# Mutating a minibinder against Daphnia multiple inositol polyphosphate phosphatase 1

Target sequence (Daphnia multiple inositol polyphosphate phosphatase 1): MWRFDKAWRPKDLSPWWAVFNEDDLQILEYREDLEYFYEDGYGYQINYEQACAPLKKNIFENFSVSQPKGFFYFTHSGTILKVLARIGLYKDKVRPTHSNRLEQMNRAWRTSRIDPFASNIAFVLFKCADDYRVTAFIQERPVRLPGCSDDFCHFREFVDQYGSLVSKCSIDDICRV

Starting binder sequence: GNEAVFDLDDDDGRIVVVADDDDDDPDDEERLLAELLAKPFIERVRKYKGDSSIVIVVFYVVS

The two are predicted to dock like this:
Amino acid sequence: MWRFDKAWRPKDLSPWWAVFNEDDLQILEYREDLEYFYEDGYGYQINYEQACAPLKKNIFENFSVSQPKGFFYFTHSGTILKVLARIGLYKDKVRPTHSNRLEQMNRAWRTSRIDPFASNIAFVLFKCADDYRVTAFIQERPVRLPGCSDDFCHFREFVDQYGSLVSKCSIDDICRV
Amino acid sequence: GNEAVFDLDDDDGRIVVVADDDDDDPDDEERLLAELLAKPFIERVRKYKGDSSIVIVVFYVVS
Repeated sequence: MWRFDKAWRPKDLSPWWAVFNEDDLQILEYREDLEYFYEDGYGYQINYEQACAPLKKNIFENFSVSQPKGFFYFTHSGTILKVLARIGLYKDKVRPTHSNRLEQMNRAWRTSRIDPFASNIAFVLFKCADDYRVTAFIQERPVRLPGCSDDFCHFREFVDQYGSLVSKCSIDDICRV
Repeated sequence: GNEAVFDLDDDDGRIVVVADDDDDDPDDEERLLAELLAKPFIERVRKYKGDSSIVIVVFYVVS
């Protein structure tokens, strides 16, 4: 078998990635992030209004069970972005546009990081002594939810943040306009 | 369906897959996929905070 370690890297193999400079890669990344921003994310309110149903049915209702359970849902990449936008993660203070890429160099909406291959998001209800906490895991790492004072969000804070979105969730209203 | 439901009170770490409402009980491929994807994450969550997790909801991208 050929061993590249003798030549450590064959000189006649030019890596195709070496033909892109860093600015080219940043432009391509921004174009993809902007496309998803408008297709599935914060770019249009209707994108993430559709995710009130997963928040209501798959998260809040499943948290009502009184026995330990896991719920595993197979879904599409766009659904994850819509759920992230509904819960308020990775929202930048200044809206990304086709004309402000340089101002958005440090944006939170980077879909290669928040929605990579085989991505997952999870919401975990913990019982801690006499207290319940909710933690969101993005790519299996905990993140702090909006409105929470801790990564382990008090259940009351979680309900205060999202409860009205769930109670107002109606598929007919979402599709009305 | 595209749902697998697990009972988490199994102390030996076993993951019990329950089909969603459709139907076919999960076939062996669906059960194996759910176990492959869910078990390492559930074990990691349990290591992160011990056995205090009581409901875990995961959305997993398959396409």

All structures and binding effects described here are computed rather than measured.

## L8D/V55I

With L8D/V55I, the binder is expected to bind about as strongly as the starting design, which remains the current lead. Binder L8 lies against target P68, K69 and G70, and aspartate gives up that grip. On the third strand, I55 keeps valine's contacts and also reaches target V65. A loss and a gain may cancel, or neither may matter much.

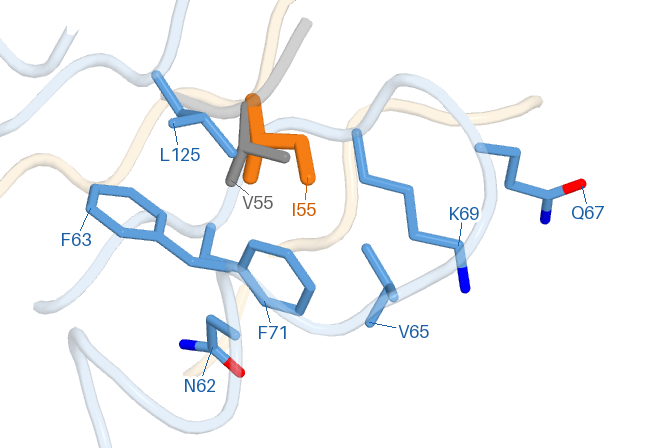
V55I near target F63, V65, F71 and L125, with the old side chain gray, the new one orange and target residues blue. The close-ups each come from a single predicted structure, whose polar contacts are dashed; only those that persist from model to model count as bonds in the text.

## D7Y

D7Y leaves predicted binding essentially unchanged. On the binder's first strand, D7 forms a salt bridge with target K69, whereas tyrosine rests against K69 and F71. The charge pair appears replaceable.

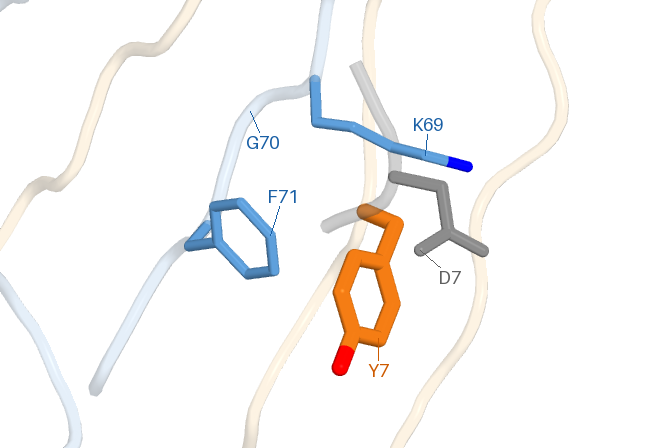
D7Y beside target K69, G70 and F71, with the old binder laid onto the new pose.

## L33Y

The L33Y variant is expected to be neither a stronger nor a weaker binder. L33, in the binder's helix, has no consistent partner, and the larger tyrosine reaches target F74. An extra aromatic contact evidently need not bring a benefit.

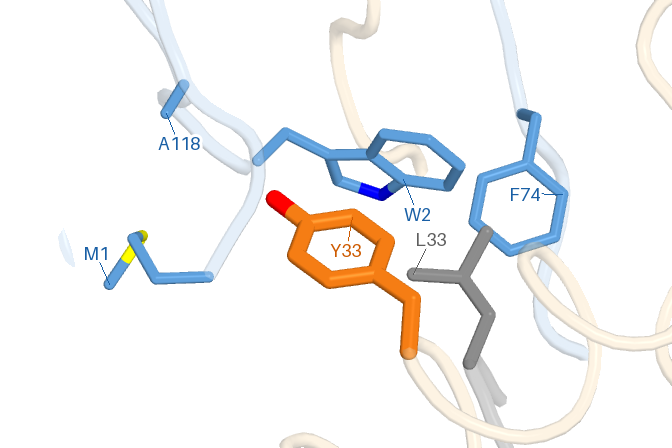
L33Y with target W2, F74 and A118.

## D7Q/Y48L

Predicted affinity holds level with D7Q/Y48L. Binder Q7 trades the salt bridge to target K69 for a hydrogen bond to Q67. In the helix, L48 keeps tyrosine's contact with target F152 and touches F137 instead of P142. Both positions seem able to change partners at little cost.

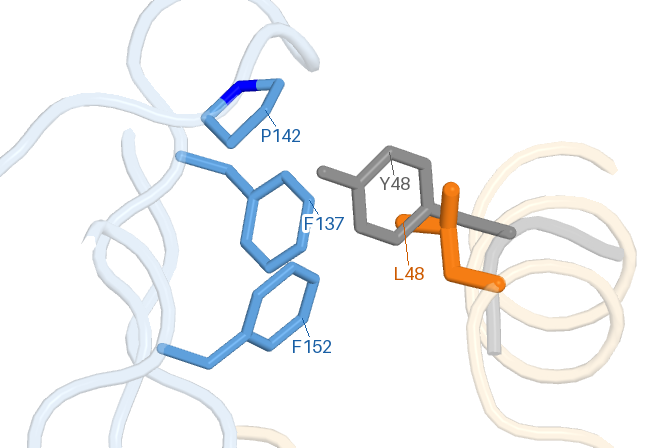
Y48L among target F137, P142 and F152.

## D9N/F59Q

D9N/F59Q is expected to match the current lead in binding strength. Binder N9 loses a loop contact with target P68. F59 sits among target N58, I59, Y73, I121 and F123, but glutamine instead makes backbone bonds to F71 and Y73, as binder V58 does in the lead, and a hydrogen bond to N120. This suggests that the third strand slips by one residue, so the result says little about how well the phenylalanine site accepts a polar group.

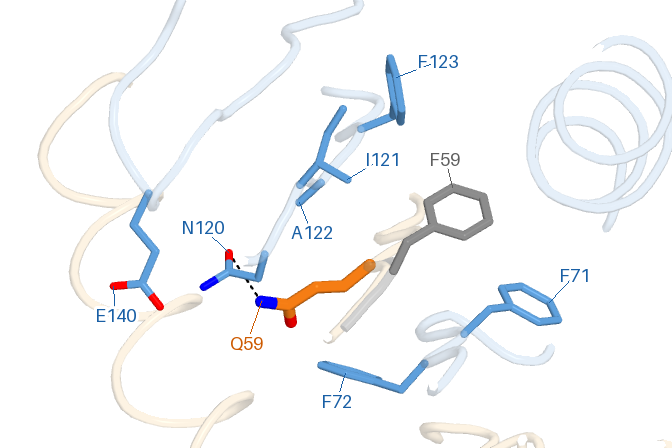
F59Q with target F71, F72, N120 and A122.

## Y60K

Y60K is expected to make a weaker binder. On the binder's third strand, Y60 lies against target F72, A118 and N120 and forms backbone bonds with Y73 and T75. The lysine variant has no reliably modelled position on the target. A charge may be poorly tolerated on this partly nonpolar surface.

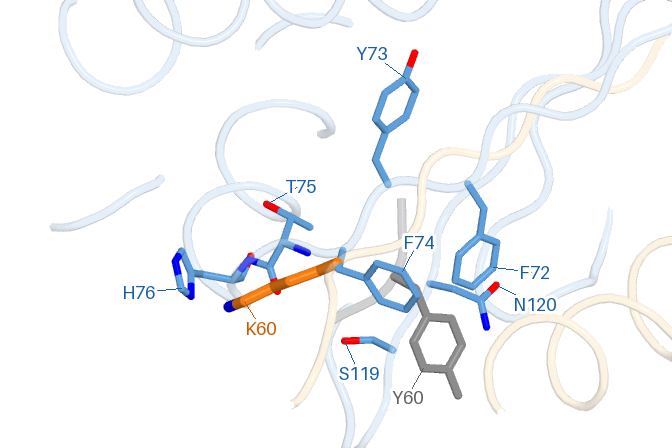
Y60K near target F72, F74 and N120, with the variant laid onto the earlier design's pose.

## Y60D

A weaker binder is also the prediction for Y60D. Again the complex cannot be modelled with confidence, so the new contacts are unknown. Since both charges fare badly, the likely problem is losing nonpolar cover over target F72 or burying a charge of either sign.

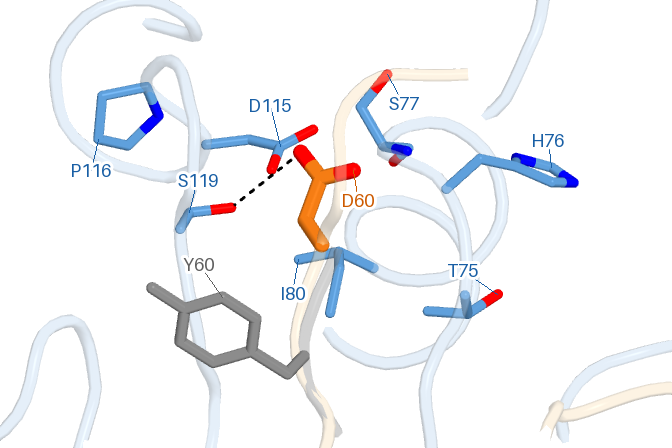
Y60D with target T75, H76, S77 and D115.

## F6A/D9E

F6A/D9E makes little difference to expected binding. Binder F6 touches target G70 and F72 and bonds to the G70 backbone, while D9 touches P68. Neither replacement keeps a lasting contact, which suggests that this stretch of the binder contributes little.

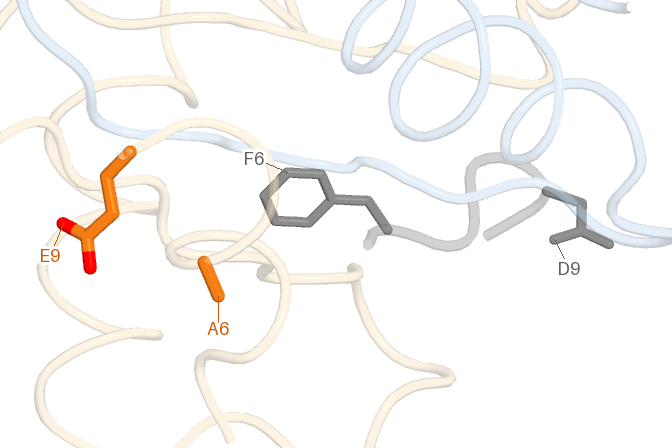
F6A/D9E, with the old binder laid onto the new pose and no target residue close enough to draw.

## A34V/K49Q

The helix variant A34V/K49Q should bind about as well as the current lead, by prediction. Binder V34 loses alanine's contact with target F74 despite being larger. Q49 stays against target F126 but lets go of F152, so lysine's positive charge appears dispensable.

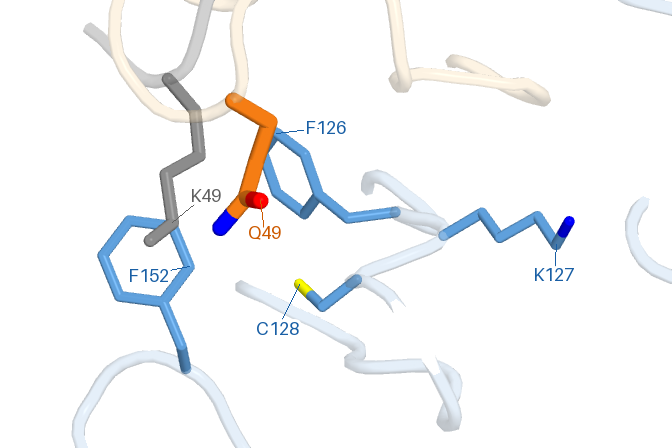
K49Q beside target F126, K127 and F152.

## R44L

No real change in affinity is expected from R44L. In the binder's helix, R44 forms a salt bridge with target E140 and a hydrogen bond to its backbone. Leucine can make neither and settles against F137. As at position 7, nonpolar contact seems an adequate substitute for a charge pair.

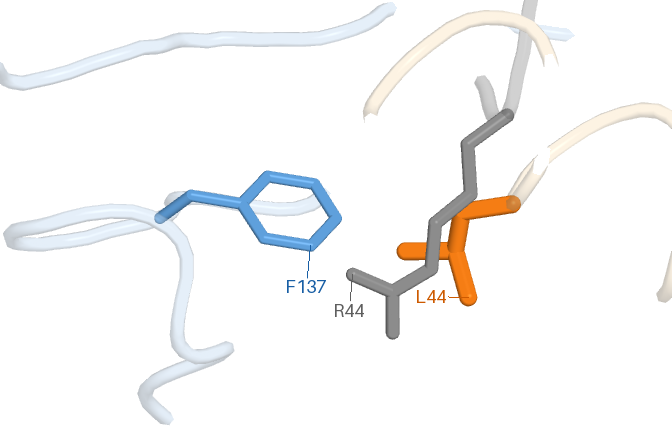
R44L beside target F137, with the old binder laid onto the new pose.

## S52Q

Predicted binding stays much the same with S52Q. This binder loop residue holds target K127 through a backbone hydrogen bond, which glutamine preserves. The side chain probably matters little when the backbone makes the contact.

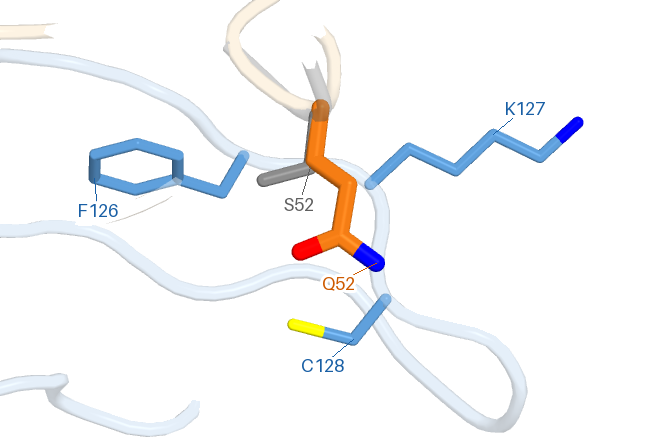
S52Q near target F126, K127 and C128.

## A38K/F41I

Combining A38K/F41I is expected to give a weaker binder. In the current lead's helix, A38 sits against target F72, and F41 touches A122, F137 and E140. The variant's placement is too uncertain to show what replaces these contacts. Lysine may crowd F72, or isoleucine may fill the aromatic ring's space poorly, and the pair cannot separate these possibilities.

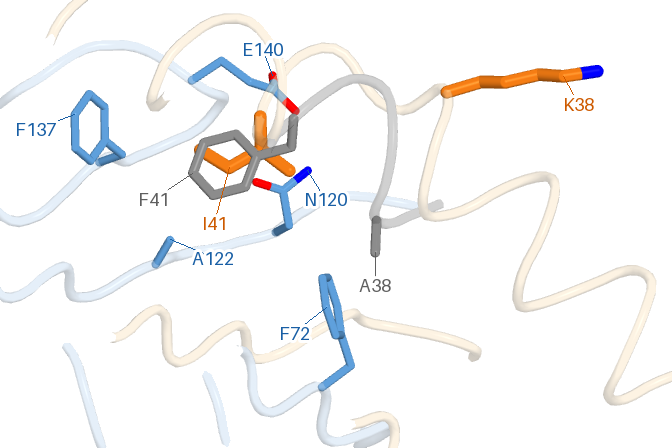
A38K/F41I with target F72, A122, F137 and E140.

## L33A/Y48F

L33A/Y48F is predicted to bind on a par with the current lead. Binder position 33 has no stable contact before or after. F48 retains target F152 but loses P142, suggesting that tyrosine's hydroxyl is not needed here.

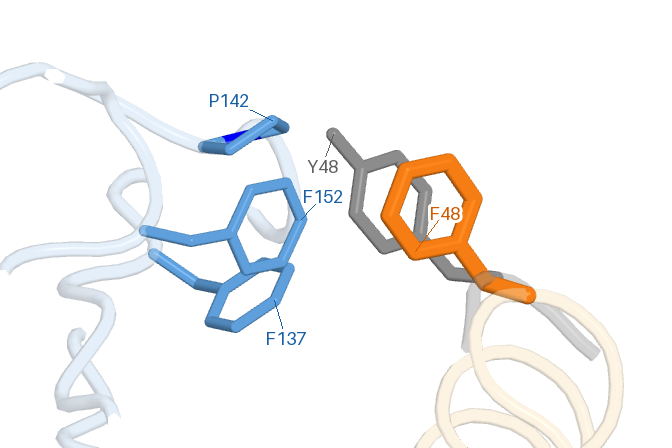
Y48F beside target F137, P142 and F152.

## V61N

The V61N variant is expected to be a stronger binder and becomes the current lead. At the end of the binder's third strand, valine touches target S77, I80 and S119. Asparagine forms hydrogen bonds with S77 and D115, keeps the backbone bond to S119 and adds one to A118. Its amide can both donate and accept hydrogen bonds, which plausibly suits this polar site better than valine's methyl groups.

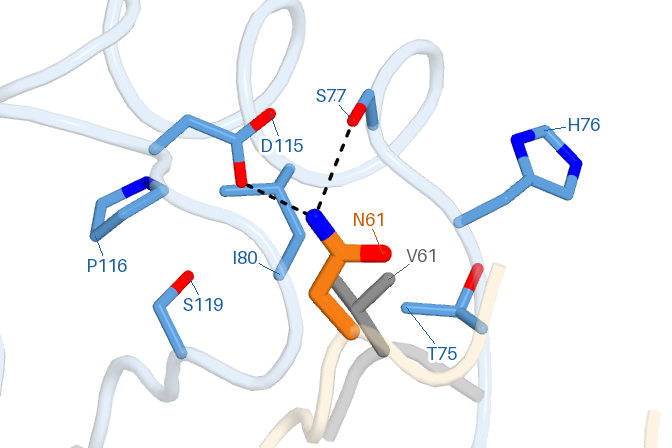
V61N among target S77, I80, D115 and S119.

## A38E/S63G

Relative to the current lead, now carrying N61, A38E/S63G is expected to be a weaker binder. Binder E38 loses alanine's contact with target F72, and the terminal G63 only grazes the region around H76, where serine rests. The binder's first strand also loses its bonds to target F72 and F74. A larger, charged residue at 38 is a plausible cause, though glycine may contribute.

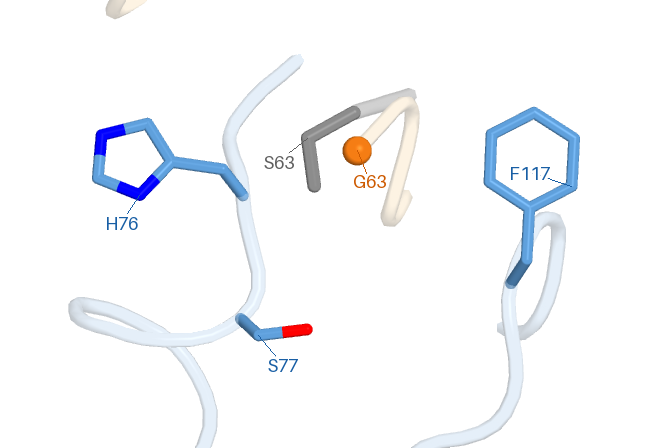
S63G near target H76, S77 and F117.

## V55A

V55A yields what is expected to be a stronger binder, and it joins N61 in the current lead. Binder V55 touches target F63, F71 and L125. Alanine touches F63 and V65 and keeps the backbone bond to L125, while nearby binder V57 gains contact with target I59. The smaller side chain may let the strand seat more comfortably. The larger isoleucine, tried alongside L8D, brings no such gain, but the contacts alone do not settle the reason.

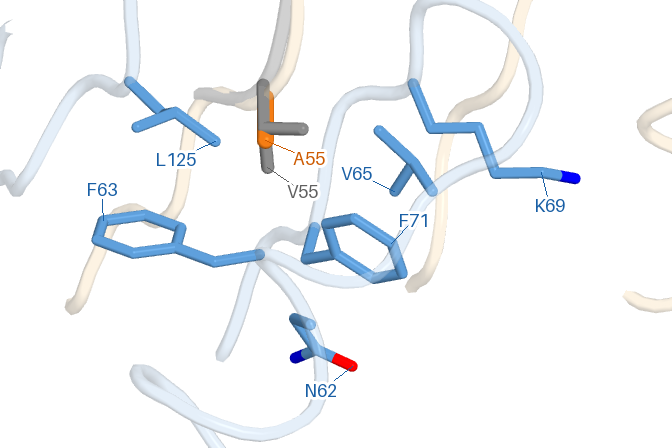
V55A with target F63, V65, F71 and L125.

## F41Y/K49F

With F41Y/K49F the design is expected to be a stronger binder again, and both helix mutations enter the current lead. Binder Y41 keeps target A122 and E140, exchanges V124 and F137 for F72 and N120, and forms a hydrogen bond with N120. F49 spreads over target V124, F126, T135 and F137, a largely nonpolar patch where lysine reaches only F126, along with nearby F152.

The pose also shifts, with binder R14 and second-strand V16 now bonding to the backbone of target G70. The new hydrogen bond, the broader packing and the rearrangement could all contribute, so neither mutation can take sole credit.

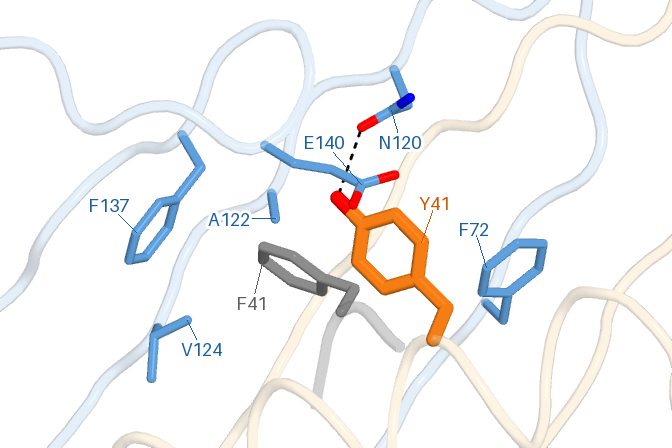
F41Y among target F72, N120, A122 and E140.

## I15L/Y60M

I15L/Y60M is expected to bind about as tightly as the current lead and is not carried forward. Binder I15 only brushes target G70, and leucine makes no regular contact. M60 keeps tyrosine's backbone bonds and its packing on target F72 and N120, losing A118. The binder's first strand also returns to the target in place of the second. Set beside lysine and aspartate, methionine suggests that position 60 needs uncharged bulk more than a ring.

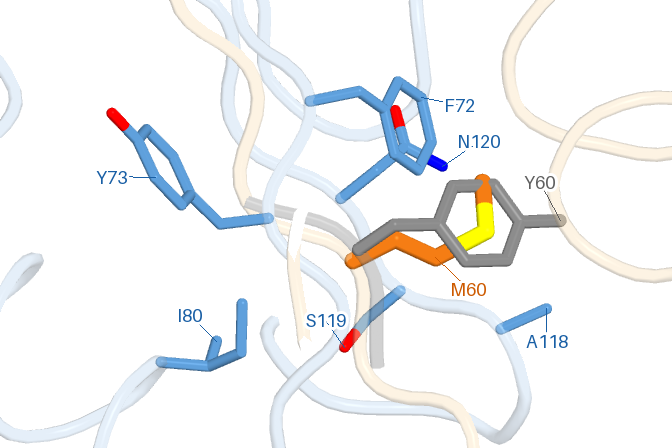
Y60M near target F72, A118 and N120.

## A38M

A38M is expected to be a much weaker binder than the current lead. Binder M38 still touches target F72, as alanine does, and the first strand again displaces the second. That exchange also occurs without penalty in I15L/Y60M, so the contacts do not explain the drop. Every variant with a larger residue at 38 fares worse, which points to limited room between the helix and F72.

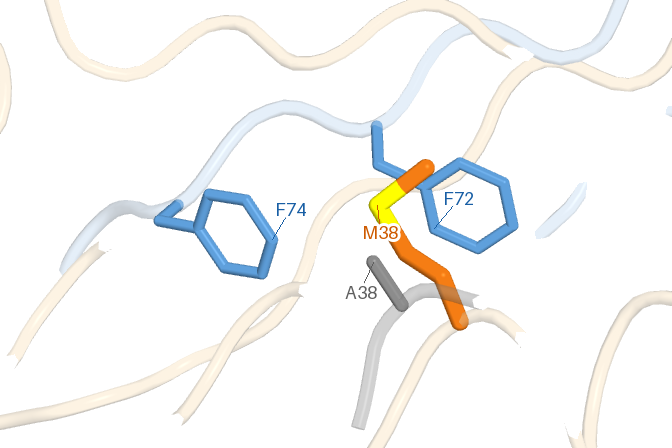
A38M beside target F72 and F74.

## The resulting design

The best design overall carries F41Y/K49F/V55A/V61N. It is expected to be a much stronger binder than the starting design, and its interface is modelled with confidence.

Final sequence: GNEAVFDLDDDDGRIVVVADDDDDDPDDEERLLAELLAKPYIERVRKYFGDSSIAIVVFYNVS

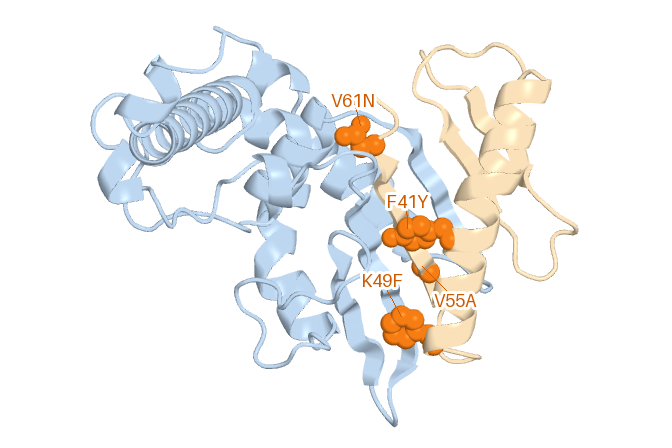
The whole final complex, with the target pale blue, the binder pale orange and the side chains that differ from the start as orange spheres.

## What this target wants from a binder

The predictions favor a binder whose third strand, residues 54 to 61, pairs by backbone hydrogen bonds with target K69 to T75 on one side and S119 to L125 on the other. Along it, they favor a small alanine at 55, a sizeable uncharged residue such as tyrosine or methionine at 60, and asparagine at 61 to meet target S77 and D115. Binder F59 fills a largely nonpolar site, though its one replacement leaves its importance unclear.

On the binder's helix, the predictions favor alanine at 38 against target F72, together with the pair of Y41, bonding to target N120, and F49, covering V124, F126, T135 and F137. Binder positions 6 to 9, 33, 44, 48 and 52 appear tolerant, and the salt bridges to target K69 and E140 look replaceable. The changes to avoid are a charge at binder position 60 and added bulk at 38.